# Redesigning a nanobody against a putative glutamine amidotransferase

The target is a putative glutamine amidotransferase from Meiothermus luteus.

Target sequence: MDPRHYGETPHPKLGEVSPERDAHELFLARYAAEKGLPTLGVCRGVQVMNVALGGSLHQDLPAQGFADAGHYQKSPPPALAHSLRQVAESPLARLFPEGFPVNSYHHQGIKALGKDLKPIAVAPDGLVEAVMLEDHPFFLGVQWHPELLQDHWALFGLLGR

Starting nanobody, numbered sequentially: QVQLVESGGGLVQAGGSLRLSCAVSGRTSSIYVMGWFRQAPGKEREFVATIYSSRDVTLYADSVKGRFTISRDTAKNMVFLQMNSLKIEDTALYYCAVGIREDGRYYGFGYDMAYWGQGTQVTVSS

All structures and outcomes here are model predictions, and none has been checked by experiment.

## Round 1: Y32N, G104S, D112G

The starting nanobody is our parent, the design to beat. It has no reliable pose, so the contacts of Y32 in CDR1 and G104 and D112 in CDR3 are unknown. Do these replacements make binding tighter, looser or the same?

Prediction: Looser. Removing a ring and a charge while adding a hydroxyl leaves the placement uncertain.

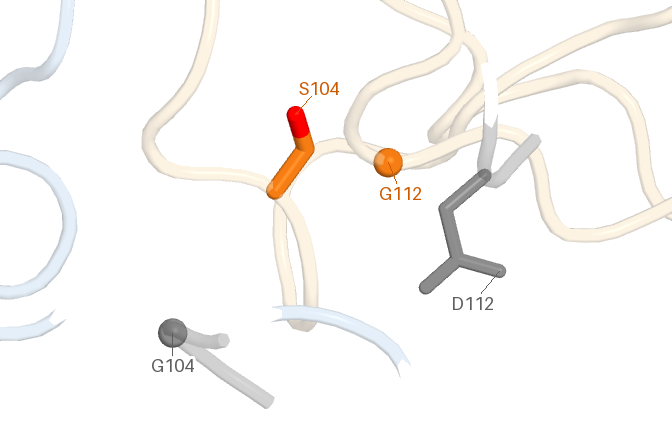
G104S and D112G, with the parent overlaid on the new pose and no target residue nearby (throughout, old side chains are gray, new ones orange and target residues blue). Only one of the repeated predictions is pictured each time, with dashes for its possible hydrogen bonds; a bond that most other predictions lack is treated as absent in the text.

## Round 2: R55F, L59W, D103R

Two CDR2 positions turn aromatic and a CDR3 charge flips, all without known partners. Is binding impaired?

Prediction: Yes, it is impaired. The larger rings find no dependable footing.

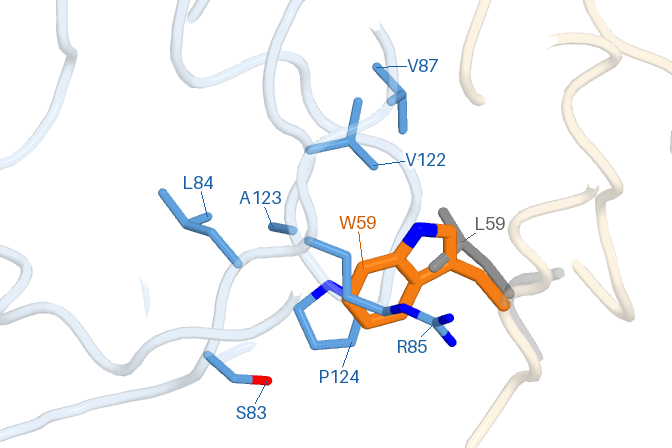
L59W beside target R85, V87 and V122.

## Round 3: Y52F, R55K, L59N, R105K

CDR2 loses a hydroxyl and trades leucine for an amide, while lysine replaces an arginine in both CDR2 and CDR3. The old contacts are unknown. Would you expect a destabilised complex?

Prediction: Yes, it is likely destabilised. No clear interface emerges to explain why.

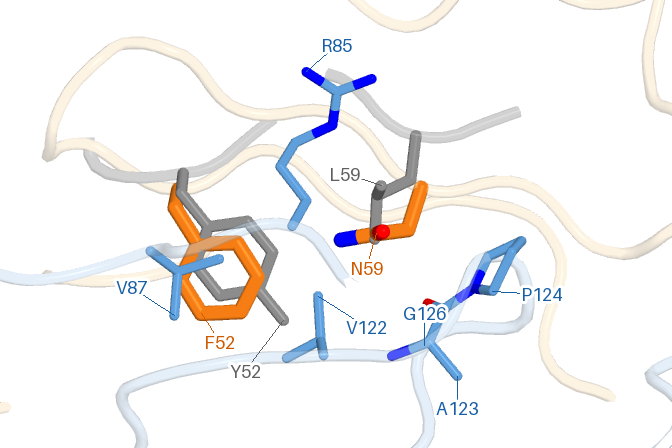
L59N and Y52F near target R85, V87 and V122.

## Round 4: Y52R, V57I, Y106N, Y111R

Three tyrosines across CDR2 and CDR3 lose their rings, and V57 grows slightly. None has an established contact. Is this worth synthesizing for tighter binding?

Prediction: No, it probably binds worse. The pose stays unsettled, and losing aromatic packing surface may contribute.

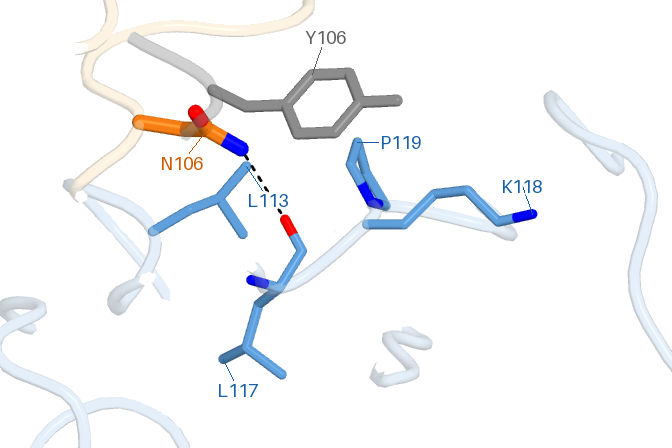
Y106N near target L113, L117, K118 and P119.

## Round 5: L59P, R105S, D112Y

Proline enters CDR2 and two charges leave CDR3, again at positions with unknown partners. Would this bind less well than the parent?

Prediction: Yes, less well. The model still cannot place the nanobody reliably.

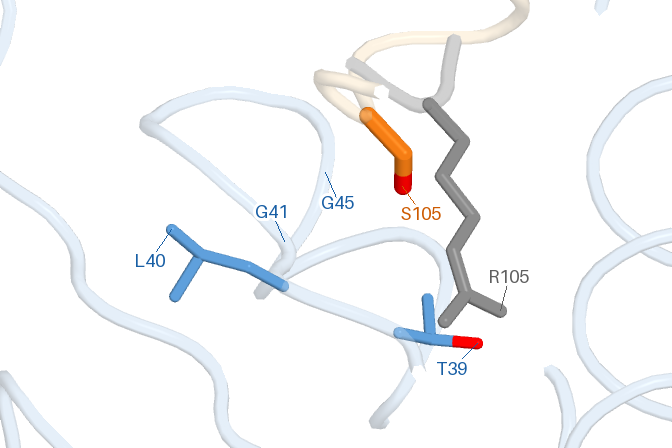
R105S near target T39, L40 and G41, with the parent overlaid on the new pose.

## Round 6: G110M

A CDR3 glycine with no assigned contact gains a long, flexible, nonpolar side chain. Tighter, looser or the same?

Prediction: Looser. This methionine alone does not anchor the nanobody.

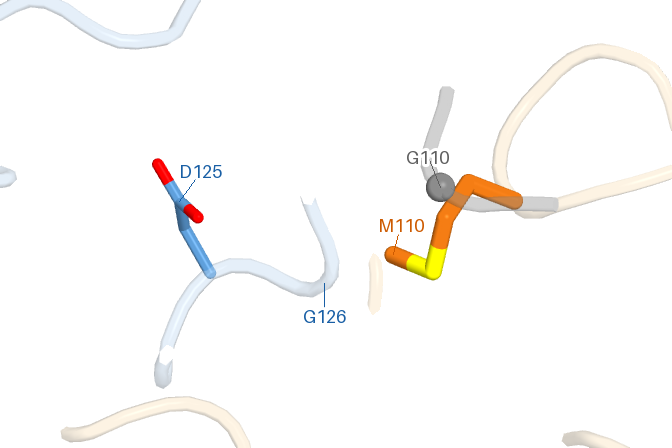
G110M beside target D125 and G126.

## Round 7: G104A, R105H, Y106T, Y111D

These replacements strip two tyrosine rings from CDR3 and make it more acidic. The loop's original contacts are unresolved. Does binding suffer?

Prediction: Yes, it suffers. With docking still ambiguous, no single replacement can be blamed.

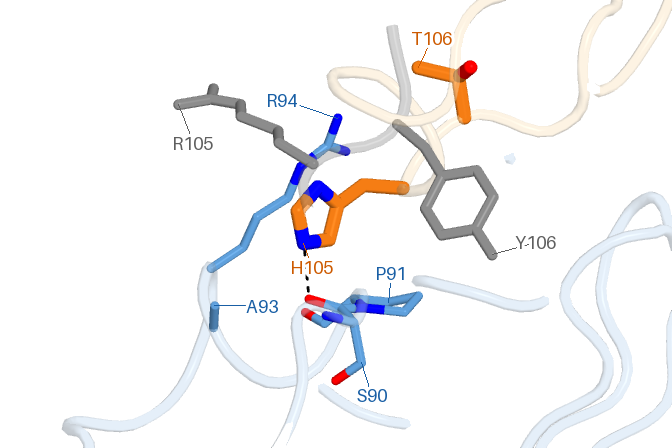
R105H and Y106T near target S90, P91, A93 and R94, with the parent overlaid on the new pose.

## Round 8: Y32I, V57Y, R105N, Y111S

CDR1 and CDR3 each lose a tyrosine, CDR2 gains one, and R105 becomes neutral. Their former partners are unknown. Would this destabilise the complex?

Prediction: Yes, it likely would. Redistributing the rings yields no convincing arrangement.

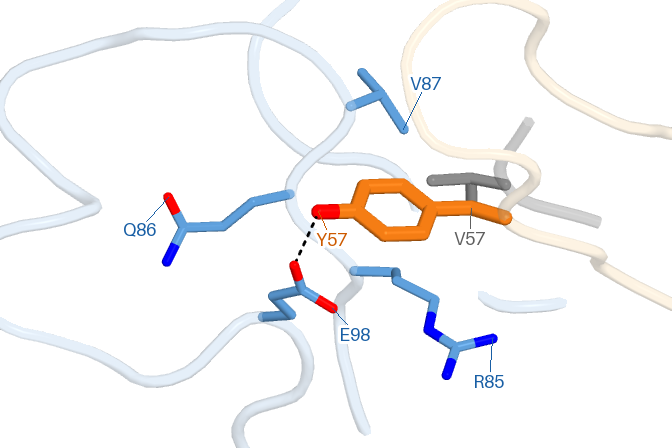
V57Y near target R85, Q86, V87 and E98.

## Round 9: L59F, D103N, Y111R

CDR2 gains a ring and CDR3 becomes more positive, at positions without established contacts. Is this worth making for tighter binding?

Prediction: Probably not, as binding looks unchanged. A pose does appear, with F59 against target R85, V87, V122, A123 and P124, a plausibly nonpolar resting place. The nanobody's N103 and R111 only graze target K115 and G65, respectively. The starting design remains the parent.

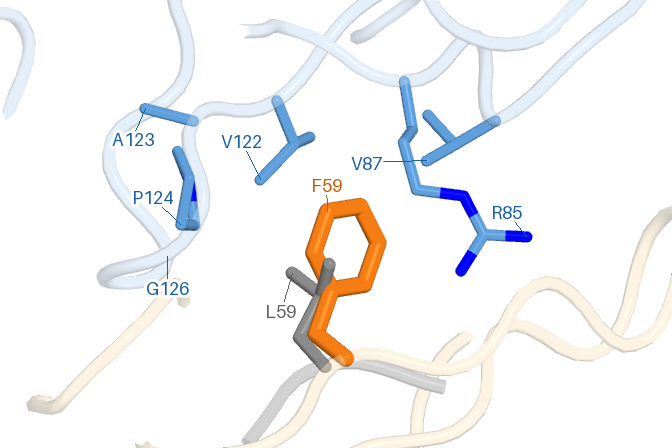
L59F against target R85, V87, V122, A123 and P124.

## Round 10: Y52T

A CDR2 tyrosine of uncertain role becomes a small, branched alcohol. Would this bind less well than the parent?

Prediction: Yes, less well. The ring may supply useful packing, though there is no trustworthy pose to confirm it.

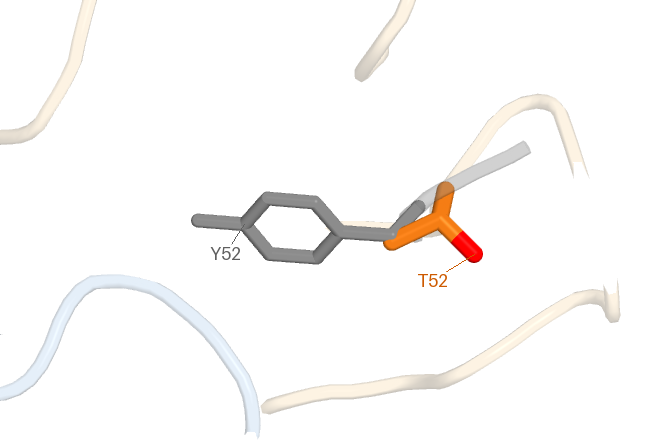
Y52T, with the parent overlaid on the new pose and no target residue nearby.

## Round 11: S54P, G104M, Y106F, Y111R

Proline constrains CDR2, while CDR3 gains a methionine and a positive charge and loses a hydroxyl at 106. The old contacts are undefined. What is your verdict: tighter, looser or the same?

Prediction: Looser. The orientation remains in doubt, and so does the cause.

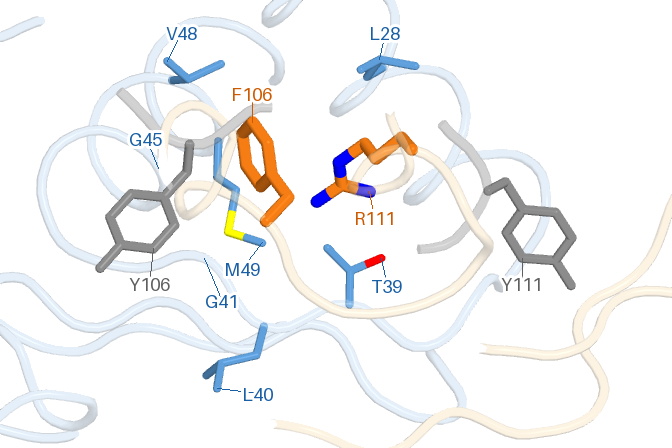
Y106F and Y111R near target L28, L40, V48 and M49, with the parent overlaid on the new pose.

## Round 12: L59I, G104Y, G110E, Y111E

CDR2 swaps leucine for its isomer, and CDR3 trades two glycines and a tyrosine for a ring and two acids. None has known partners. Is binding impaired?

Prediction: Yes, it is impaired. Losing both glycines could restrict the loop, but no firm interface is available to test that idea.

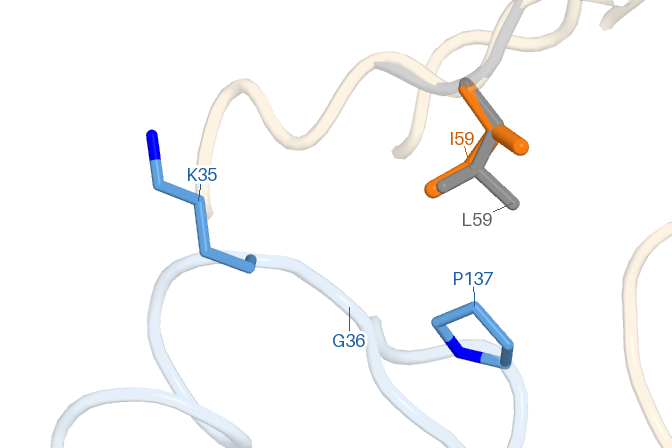
L59I near target K35, G36 and P137, with the parent overlaid on the new pose.

## Round 13: V57S, L59F, Y106L, D112I

CDR2 gains a hydroxyl and a ring, and CDR3 gains two aliphatic side chains, all where contacts are unknown. Would you expect a less stable complex?

Prediction: Yes, likely less stable. Round 9's pose does not return with any certainty, so F59 cannot guarantee it.

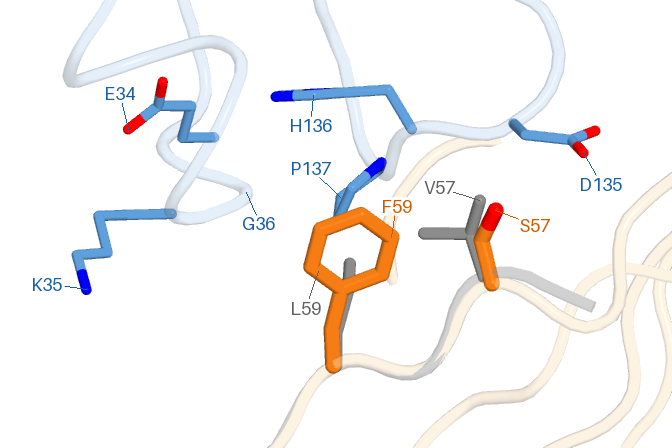
L59F and V57S near target E34, K35, H136 and P137, with the parent overlaid on the new pose.

## Round 14: V57T, F109M, G110M

A CDR2 valine becomes the similarly shaped but polar threonine, and two CDR3 neighbours become methionines. The old residues have no established partners. Is this worth synthesizing for tighter binding?

Prediction: Yes, it likely binds far better, and it becomes the parent.

The nanobody now docks convincingly. T57 lies against target R85, Q86 and V87, hydrogen bonding to the Q86 backbone and to E98. M109 meets target L113 and V128, while M110 rests on D125 and G126.

Threonine plausibly adds polar anchoring while keeping valine's shape, and methionine can mould to nonpolar surfaces. Credit belongs to the combination, since G110M alone fared worse and the other two are not isolated.

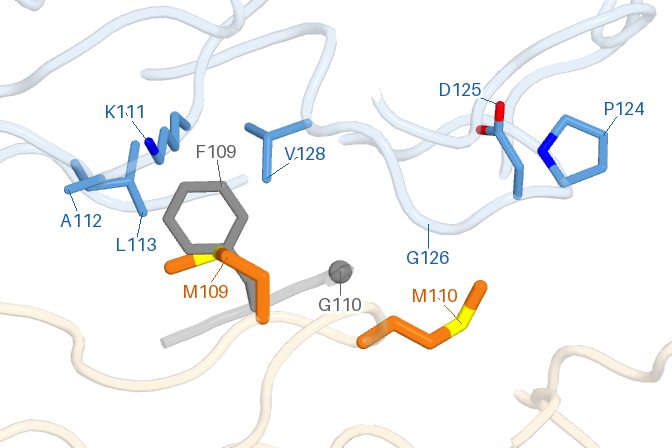
F109M and G110M near target L113, D125, G126 and V128.

## Round 15: L59P, G104R, M109P

In the parent, CDR2's L59 packs against target R85 and V122. In CDR3, G104 shares a backbone hydrogen bond with target D116, and M109 touches L113 and V128. Would this variant bind less well?

Prediction: Yes, far less well. The defined pose disappears. Prolines may distort the backbone and shorten two packing side chains, while arginine may not fit where glycine approaches closely.

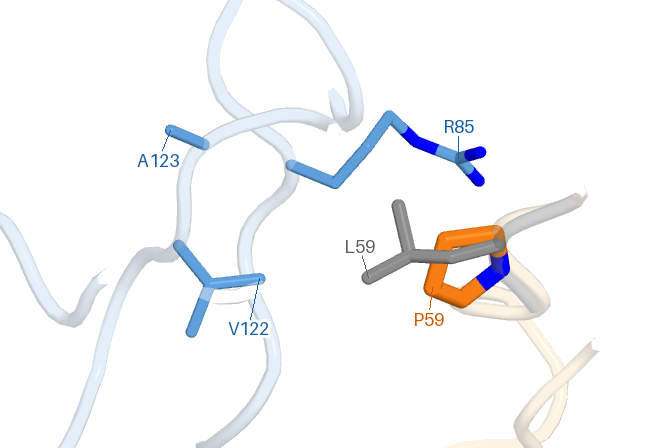
L59P near target R85, V122 and A123, with the variant overlaid on the parent's pose.

## Round 16: Y52W, R55V, T57S

Within CDR2, Y52 touches target V87 and V122, and R55 touches V87 and A88. T57 packs along target R85 to V87 and makes its hydrogen bonds. Tighter, looser or the same?

Prediction: Looser. W52 keeps the same partners, and V55 adds target E89. S57 retains its hydrogen bonds but stops packing on target R85 and Q86. Elsewhere, L59 loses target R85 and V122, and Y106 loses target L113. Poorer CDR2 packing may be responsible, though the three replacements cannot be separated.

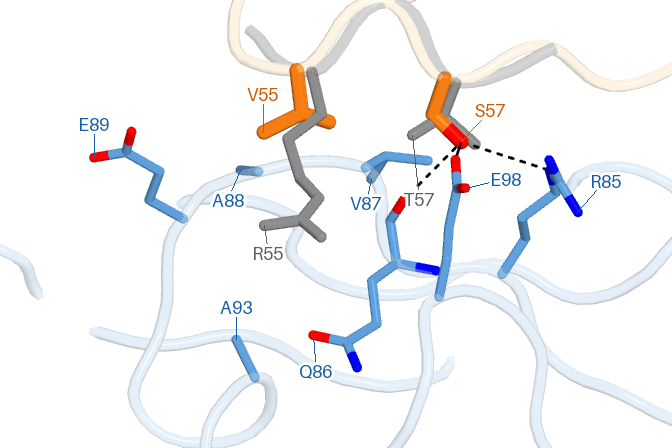
R55V and T57S near target R85, Q86, V87, A88 and E98.

## Round 17: Y111P

CDR3's Y111 leans on target F66. Does proline here impair binding?

Prediction: Not at all, binding is enhanced, and this becomes the parent. P111 also leans on target F66, so the contacts do not explain the gain. Proline may steady the loop while still offering a nonpolar face to the ring.

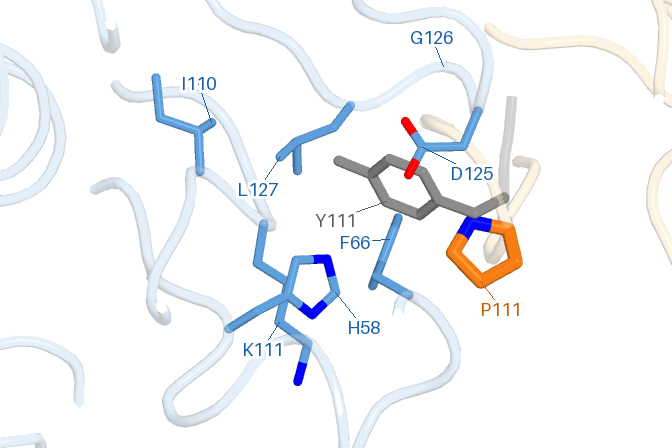
Y111P near target H58, F66 and K111.

## Round 18: Y32F, S53L, T58E, I100V

CDR1's Y32 brushes target P119, and CDR2's T58 brushes target R85. S53 in CDR2 and I100 in CDR3 make no lasting contact. Would you expect these replacements to destabilise the complex?

Prediction: No, it is likely stabilised, and all four are kept. E58 makes a backbone hydrogen bond with target R85, whose positive charge may also suit glutamate. F32 still only brushes target P119, while L53 and V100 stay unengaged. M109 gains target K111, and Y106 loses target L113. No individual replacement can claim the improvement.

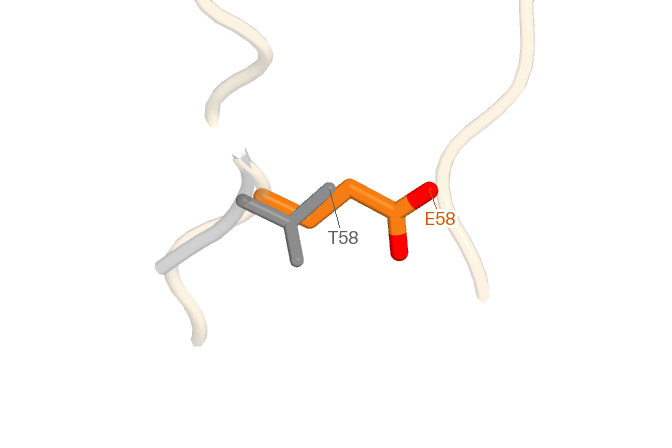
T58E, with no target residue close enough to be drawn.

## The best design

Round 18 gives the best design, predicted to bind far better than the start through a well-defined interface. It carries Y32F, S53L, V57T, T58E, I100V, F109M, G110M and Y111P.

Final sequence: QVQLVESGGGLVQAGGSLRLSCAVSGRTSSIFVMGWFRQAPGKEREFVATIYLSRDTELYADSVKGRFTISRDTAKNMVFLQMNSLKIEDTALYYCAVGVREDGRYYGMMPDMAYWGQGTQVTVSS

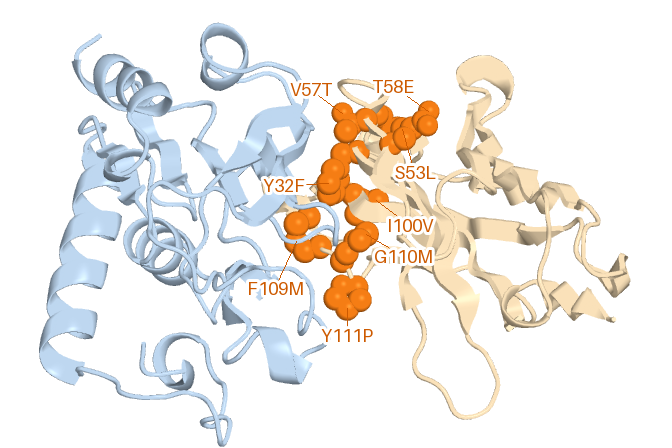
The final complex, with the target pale blue, the nanobody pale orange and the changed side chains as orange spheres.

## What this target wants

In CDR2, the predictions favor nonpolar packing alongside hydrogen bonds. Aromatic Y52 and aliphatic L59 cover target V87, V122 and R85, and small S54 sits against A88. Position 57 suits a compact, branched alcohol that bonds to target Q86 and E98. R55 forms a salt bridge with that same E98, and E58 contributes its backbone bond to target R85.

In CDR3, they favor glycine at 104 for its backbone pairing with target D116, and R105 bonding to the backbone of target G54. The ring of Y106 spans target L117 to P119. Flexible methionines at 109 and 110 cover target K111, L113 and G126, while proline at 111 meets F66.

The predictions argue against combining prolines at 59 and 109 with a bulky residue at 104, and against shrinking 55 and 57 while enlarging 52. Both warnings come from grouped replacements. Shrinking Y52 to threonine is also disfavored in the starting design, as is adding M110 without its companions.